# Fitting a minibinder to the surface of CbiX

The surface that this binder covers is built around a target helix bearing exposed phenylalanine and leucine side chains among several charged ones. Beside it lie a strand, some loops and a second, mostly polar helix. The target is the cobalamin (vitamin B12) biosynthesis protein CbiX from Desulfonatronospira, or possibly one domain of it, and the binder is a helical minibinder of 85 residues.

Target sequence: MSAQALIVLAHGSRNFRANQAFLEMVEKAGQESGEKNIFGAFFSLADPGLEDVVQKLCREGIEKIVVFPYFLLDGSHVEKDIPERVRLIGEKFPRVSFEVLSSLEHEPLMKSIVVDRARRLSM

Starting binder: PTPEELRDYPAGLRIVRRSREVLATHPERIKRGFVDPADFERYKELLRKLSKAKPEEFPALKEEAFTFMERVYAEAMEHERRQNQ

Structure prediction before any mutation:
Amino acid sequence: MSAQALIVLAHGSRNFRANQAFLEMVEKAGQESGEKNIFGAFFSLADPGLEDVVQKLCREGIEKIVVFPYFLLDGSHVEKDIPERVRLIGEKFPRVSFEVLSSLEHEPLMKSIVVDRARRLSM
Amino acid sequence: PTPEELRDYPAGLRIVRRSREVLATHPERIKRGFVDPADFERYKELLRKLSKAKPEEFPALKEEAFTFMERVYAEAMEHERRQNQ
């Protein structure tokens, strides 16, 4: 039962409203799940960055950080970059273990959403 | 405020407070995103007001902050465009 955190990692945008909406969605998801230490972060273009959040969590005594890439379609380009970015950050924080999940685009639930929308055409 | 705005307030407030932490940690980096130094000072003040806002005050201040940042971003884009001519 080590202290753990989940970072939901978006690409980031110059659209402040979209960035804010994403961060608030992650906060609400944490609240609804009942889990603590659920945070949003951005890969680029926006604050907070991934390392900003990792640094804060490490200062708070977190020992394991799980990174969930929140990407669609552009994931193959960024998918390669995320593990390398996490590896480099991990060299700076050797007491913390990291796990990088498959990105959102690979989730079976994404297909289920499309199926649901298709089925509504007959309703 | 609407029921939805009231439900969103706790998450919104926490994000504002985290934004203030990032600003406190990286003030020079954040400042460089502003063409006009007076706008950086306004940004800091808007975050402060939001961090202390009551639930009934928060939606209006949030909209003010978004309108402000949209202008600041448009000015930064225009400034960059003129520098590249």

Every structure and every shift in binding described here comes from prediction, not measurement.

The starting binder meets the target mainly through helices 1 and 4. Helix 1 runs past target Leu23, Glu24, Glu27 and Lys28 toward Phe39 and Lys56, while helix 4 covers target Phe16, Arg17 and Gln20. Each mutant is made from the current lead, initially this design, and is compared with it.

## Charged contacts along helices 1 and 4

The mutant p.Arg14Phe/p.Lys62Glu ranks worse than the starting design. Binder Arg14 in helix 1 and Lys62 in helix 4 ordinarily form salt bridges with target Glu27 and Glu24, respectively. The changes remove both positive charges and put an acid where Glu24 would be expected to repel it. The mutant cannot be placed reliably on the target, and the two effects cannot be separated.

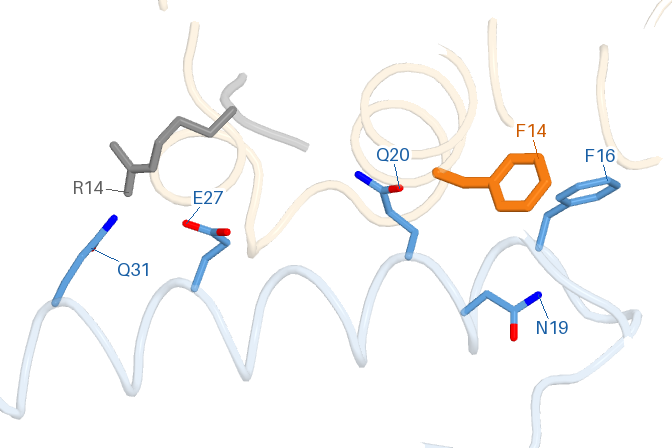
The p.Arg14Phe change overlaid on the earlier pose, with the old side chain gray, the new one orange, and target Phe16, Asn19, Gln20, Glu27 and Gln31 blue. These views use one predicted model apiece and draw its polar contacts as dashes; the text follows the consensus of the predictions, so the two can differ.

With p.Met77Glu, predicted binding is improved. The methionine, in helix 4, has no steady partner, whereas the glutamate rests against the target's own Arg14, a loop residue. An acid plausibly suits that positive neighbour, although the modelled contact is packing rather than a salt bridge. This mutant becomes the current lead.

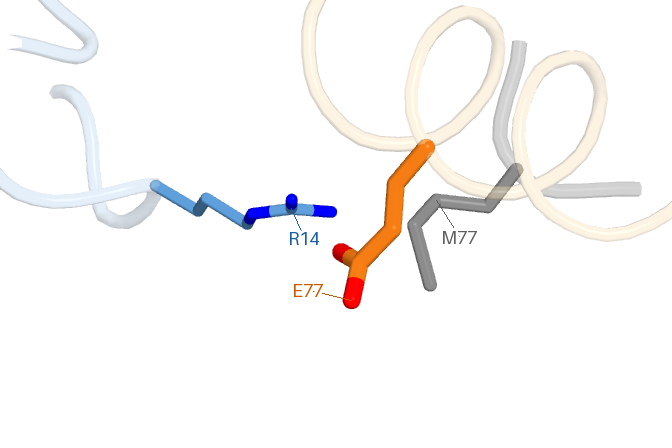
The p.Met77Glu change beside target Arg14.

The change p.Lys62Leu is predicted to destabilize the complex greatly. Leucine keeps some of the lysine's hydrocarbon bulk but cannot form its salt bridge with target Glu24, and no dependable binding arrangement emerges. Because this change comes alone, it points to binder Lys62 itself, and probably to its charged tip.

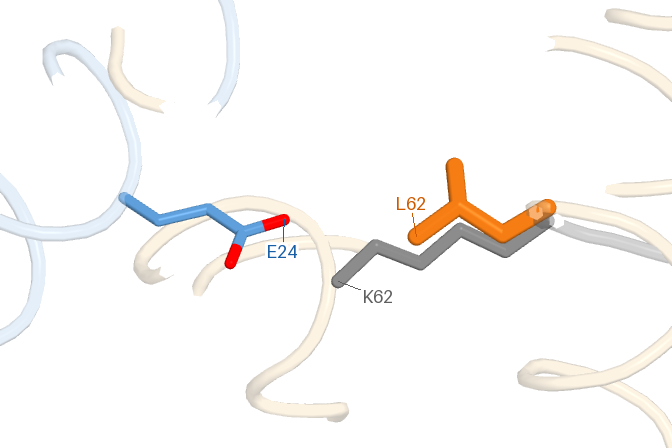
The p.Lys62Leu change overlaid on the earlier pose, with target Glu24.

## Packing around target Leu23 and Phe16

Together, the helix 1 changes p.Ile15Phe/p.Thr25Val are expected to hurt. Binder Ile15 lies against target Leu23, Glu24 and Glu27, but the phenylalanine contacts Phe16 and Gln20 instead. Binder Asp8 also loses its salt bridge with target Lys28, and binder Arg18 leaves target Phe39. Position 25 only grazes target Gln55 and Arg59 with either side chain, so the larger ring is the likelier cause, though it is not tested alone.

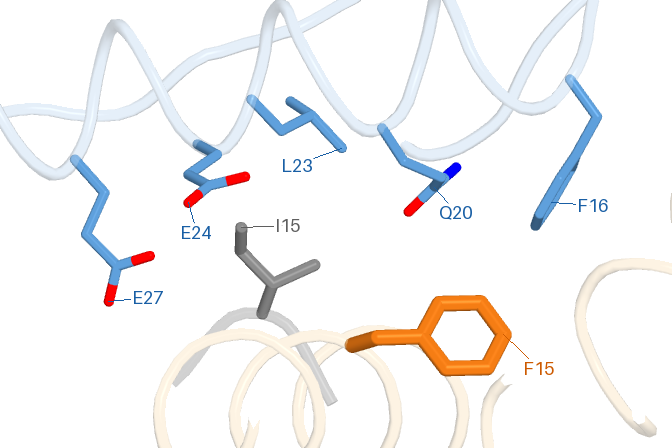
The p.Ile15Phe change among target Phe16, Gln20, Leu23, Glu24 and Glu27.

Predicted binding is sharply reduced by p.Phe66Arg. In the current lead, this helix 4 ring lies across target Phe16, Arg17 and Gln20; with arginine, the binder's position becomes uncertain. A reasonable inference is that the change both removes a flat, nonpolar surface and brings a positive charge too near target Arg17.

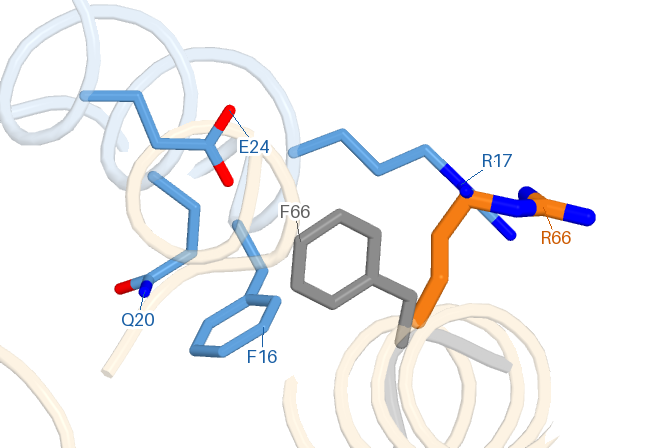
The p.Phe66Arg change overlaid on the earlier pose, with target Phe16, Arg17, Gln20 and Glu24.

One turn along the helix, p.Met69Phe ranks far worse. Binder Met69 nestles against target Phe16, and the mutant yields no trustworthy complex to compare with it. Both side chains are hydrophobic, so shape may be the issue: methionine can bend around a neighbouring ring, whereas phenylalanine is wider and more rigid.

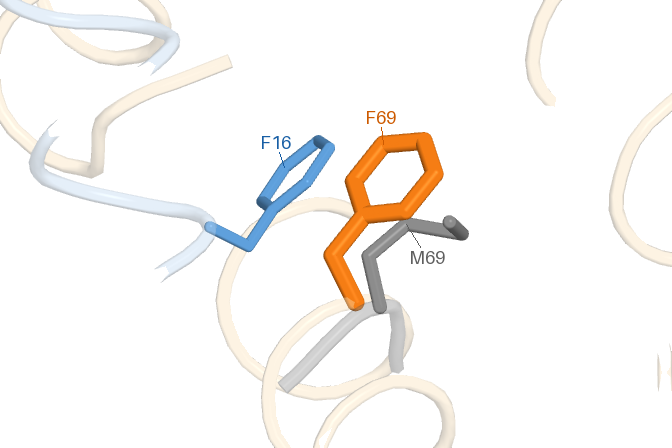
The p.Met69Phe change overlaid on the earlier pose, with target Phe16.

## The start of helix 1 and the contact from helix 2

The pair p.Asp8Arg/p.Arg29Asn is expected to hurt badly. Binder Asp8 in helix 1 pairs with target Lys28, and binder Arg29 in helix 2 bridges to target Asp47 and Asp52. Reversing one charge and neutralizing the other presumably undoes both attractions. The prediction settles on no clear placement, and either change could be responsible.

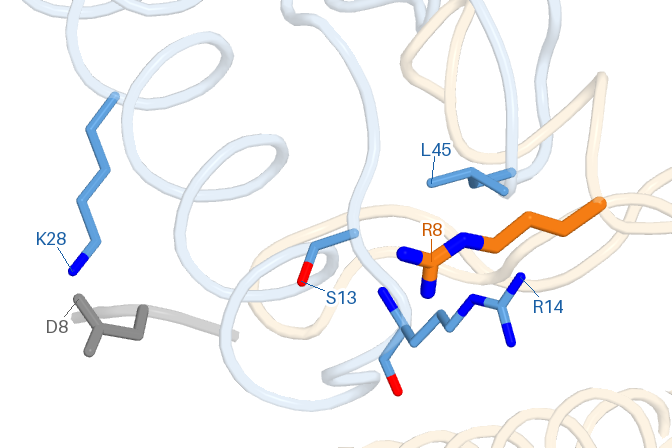
The p.Asp8Arg change overlaid on the earlier pose, with target Ser13, Arg14, Lys28 and Leu45.

For p.Asp8Lys/p.Ile30Arg, predicted binding is much reduced. A positive residue again replaces the partner of target Lys28, while arginine replaces a helix 2 isoleucine that only brushes target Asp47. How this mutant would sit is unresolved. Both mutants that reverse the charge at position 8 fare poorly, which suggests that the acid matters, but each carries a second change.

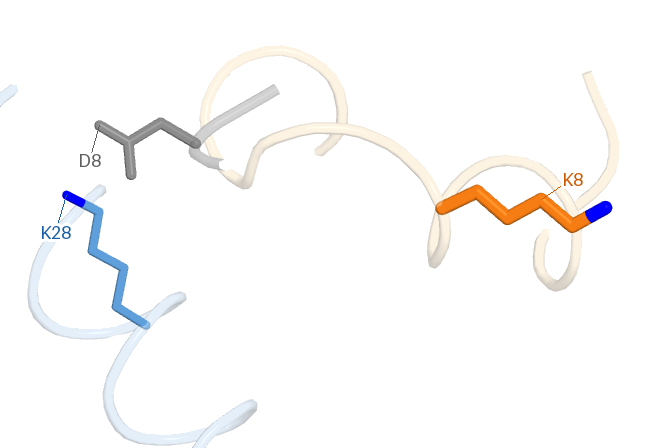
The p.Asp8Lys change overlaid on the earlier pose, with target Lys28.

The mutant p.Pro3Glu/p.Pro10Ala ranks far better and becomes the current lead. Direct contacts explain little: position 3 has no steady partner before or after, and Ala10 just reaches target Gln31, where the proline made no lasting contact. Elsewhere, binder Arg7 gains a backbone hydrogen bond to target Gln31, binder Arg14 packs against target Glu27, and binder Glu21 forms a salt bridge with target Lys56.

Proline cannot donate a backbone hydrogen bond and tends to distort a helix beyond its first turn. Replacing it may let helix 1 lie more closely along the target, although the gain belongs to the two changes together.

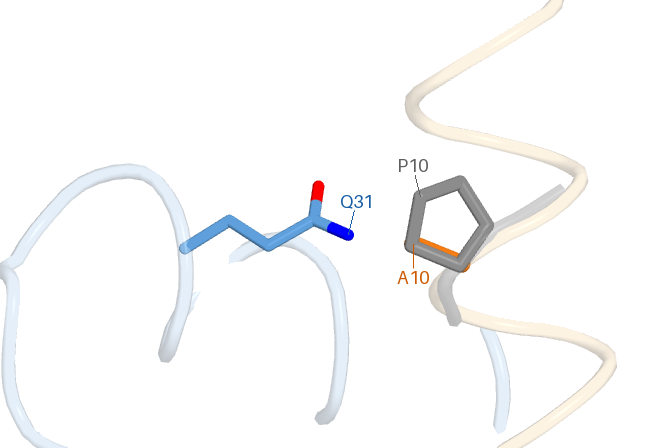
The p.Pro10Ala change beside target Gln31.

## The target helix bearing Arg17 and Glu24

A large destabilization of the complex is predicted for p.Ile15Arg/p.Lys62Trp. Both original residues contact target Glu24, Lys62 through a salt bridge and Ile15 through packing that extends to Leu23 and Glu27. Arginine might seem suited to these acids, but the mutant has no reliable fit. Since replacing Lys62 alone is already costly, this result says little about position 15.

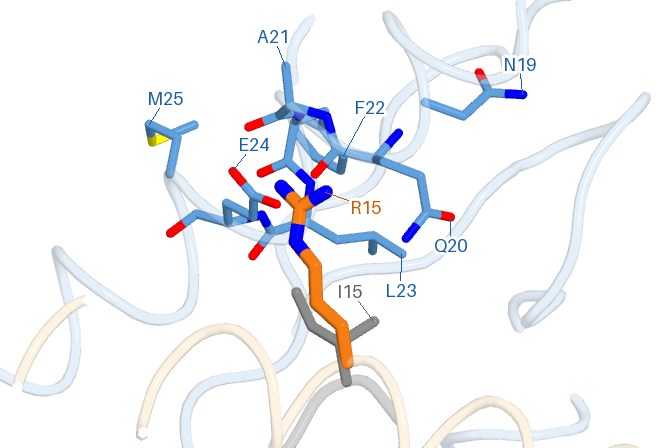
The p.Ile15Arg change overlaid on the earlier pose, with target residues Asn19 through Met25.

On helix 4, p.Glu70Tyr ranks far below the current lead. Binder Glu70 both lies along target Arg17 and forms a salt bridge with it. Tyrosine can stack against arginine in principle, yet no convincing complex appears here, which suggests that the negative charge is an important part of this contact.

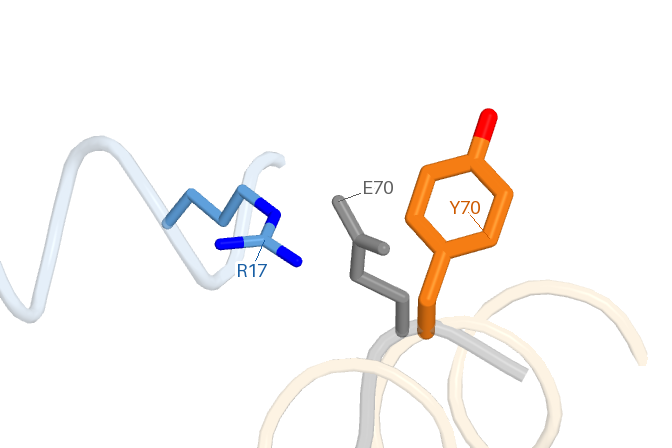
The p.Glu70Tyr change with target Arg17.

## From target Arg59 back to Glu24

Predicted binding is essentially unchanged by p.Thr25Glu. The threonine, at the end of helix 1, makes only glancing contact with target Gln55 and Arg59, while the glutamate forms a salt bridge with Arg59. At the rim of an interface, such a pair may do little more than replace favourable contacts with water. The current lead keeps Thr25.

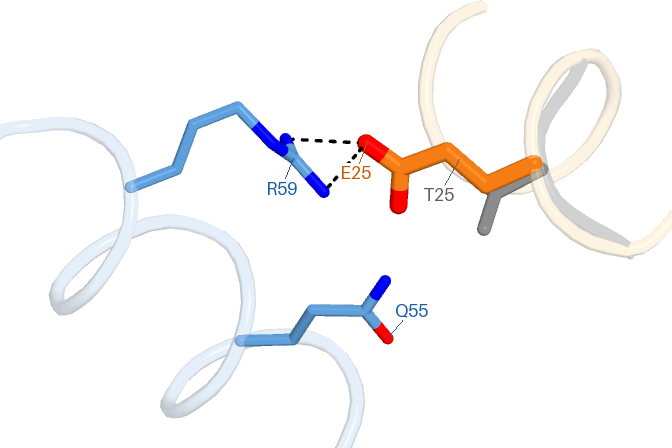
The p.Thr25Glu change with target Gln55 and Arg59.

The change p.Ala11Gln is expected to hurt severely. Binder Ala11, in helix 1, sits against target Glu27. Glutamine keeps that contact and adds a hydrogen bond to the backbone of target Glu24, but binder Arg7 loses its bond to target Gln31 and binder Asp8 its bridge to target Lys28. The longer side chain probably props the helices apart, so a new bond must be weighed against its neighbours' losses.

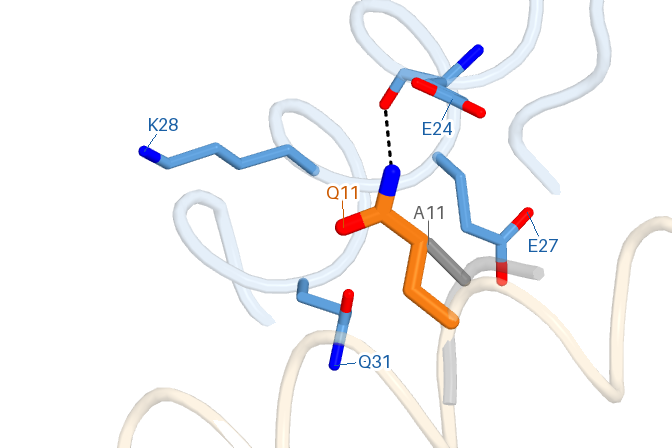
The p.Ala11Gln change among target Glu24, Glu27, Lys28 and Gln31.

The mutant p.Arg18Asn/p.Glu80Asp ranks about level with the current lead and is not carried forward. Binder Arg18 bridges to target Glu27 and lies against Phe39 and Lys56, close to the lysine's like charge; asparagine scarcely reaches any of them. In helix 4, shortening Glu80 reduces a salt bridge with target Arg14 to a faint contact.

Meanwhile, binder Arg14 gains packing with target Phe39 and a hydrogen bond to the backbone of target Ile38. Binder Thr67 loses its hydrogen bond to target Arg17, and binder Glu21 approaches the similarly charged target Glu60. These gains and losses may cancel.

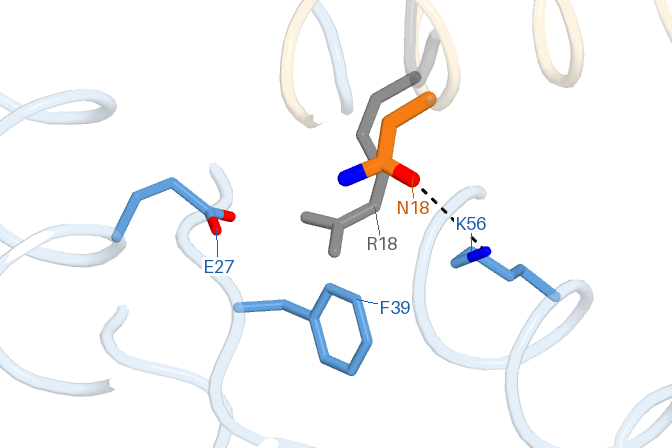
The p.Arg18Asn change with target Glu27, Phe39 and Lys56.

At the same helix 1 position, p.Arg18Val is predicted to stabilize the complex, and it becomes the current lead. Valine gives up the salt bridge with target Glu27 but packs against Phe39, Pro48 and Lys56, with no positive charge beside the lysine. Binder Arg14 again gains contact with target Phe39, and binder Glu21 again nears target Glu60. Asparagine also removes the charge, so valine's nonpolar packing may be the difference, although the accompanying change at position 80 clouds that comparison.

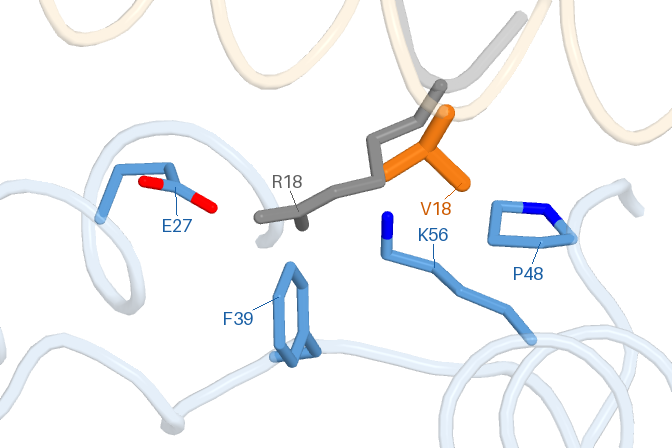
The p.Arg18Val change among target Glu27, Phe39, Pro48 and Lys56.

With p.Lys62His, predicted binding is greatly reduced. Histidine, shorter and mostly neutral, hardly reaches target Glu24, the lysine's salt bridge partner. Binder Thr67 also loses its hydrogen bond to target Arg17, and a new one from binder Arg14 to the backbone of target Ile38 evidently does not compensate. Position 62 appears to need both reach and positive charge.

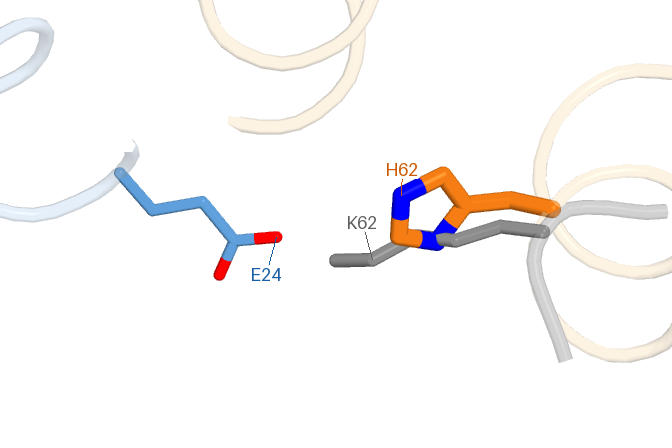
The p.Lys62His change beside target Glu24.

## The whole interface

The best design overall is p.Pro3Glu/p.Pro10Ala/p.Arg18Val/p.Met77Glu. It ranks far better than the start, and its interface is predicted with confidence.

Final binder: PTEEELRDYAAGLRIVRVSREVLATHPERIKRGFVDPADFERYKELLRKLSKAKPEEFPALKEEAFTFMERVYAEAEEHERRQNQ

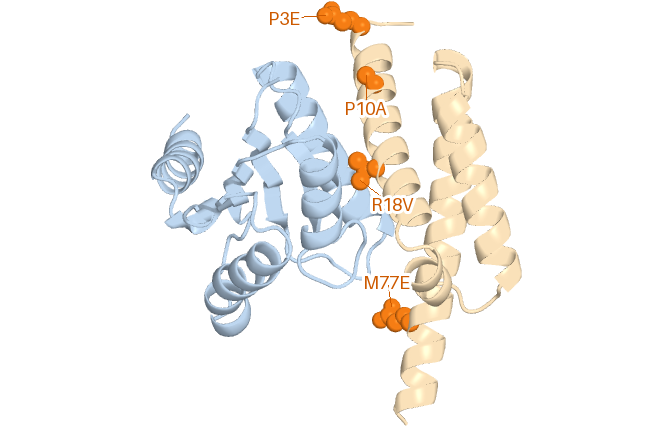
The final complex, with the target pale blue, the binder pale orange and the side chains that differ from the start as orange spheres.

Against this target, the predictions favor closely fitted nonpolar side chains surrounded by complementary charges. On binder helix 4, that means an aromatic ring at 66 and a flexible methionine at 69 over target Phe16, lysine at 62 facing target Glu24, and glutamates at 70 and 77 facing target Arg17 and Arg14. Binder Asp8, opposite target Lys28, and Arg29, opposite target Asp47 and Asp52, also seem worth keeping, though the evidence comes only from paired changes.

On helix 1, they favor compact side chains: alanine at 11 against target Glu27, valine at 18 against target Phe39 and Pro48, and probably isoleucine at 15 against target Leu23. They also favor replacing the prolines at 3 and 10 together. They disfavor removing the charge at 62 or 70, putting a positive charge at 66, or adding bulk at 11 or 69, and an extra salt bridge at the rim need not improve predicted binding at all.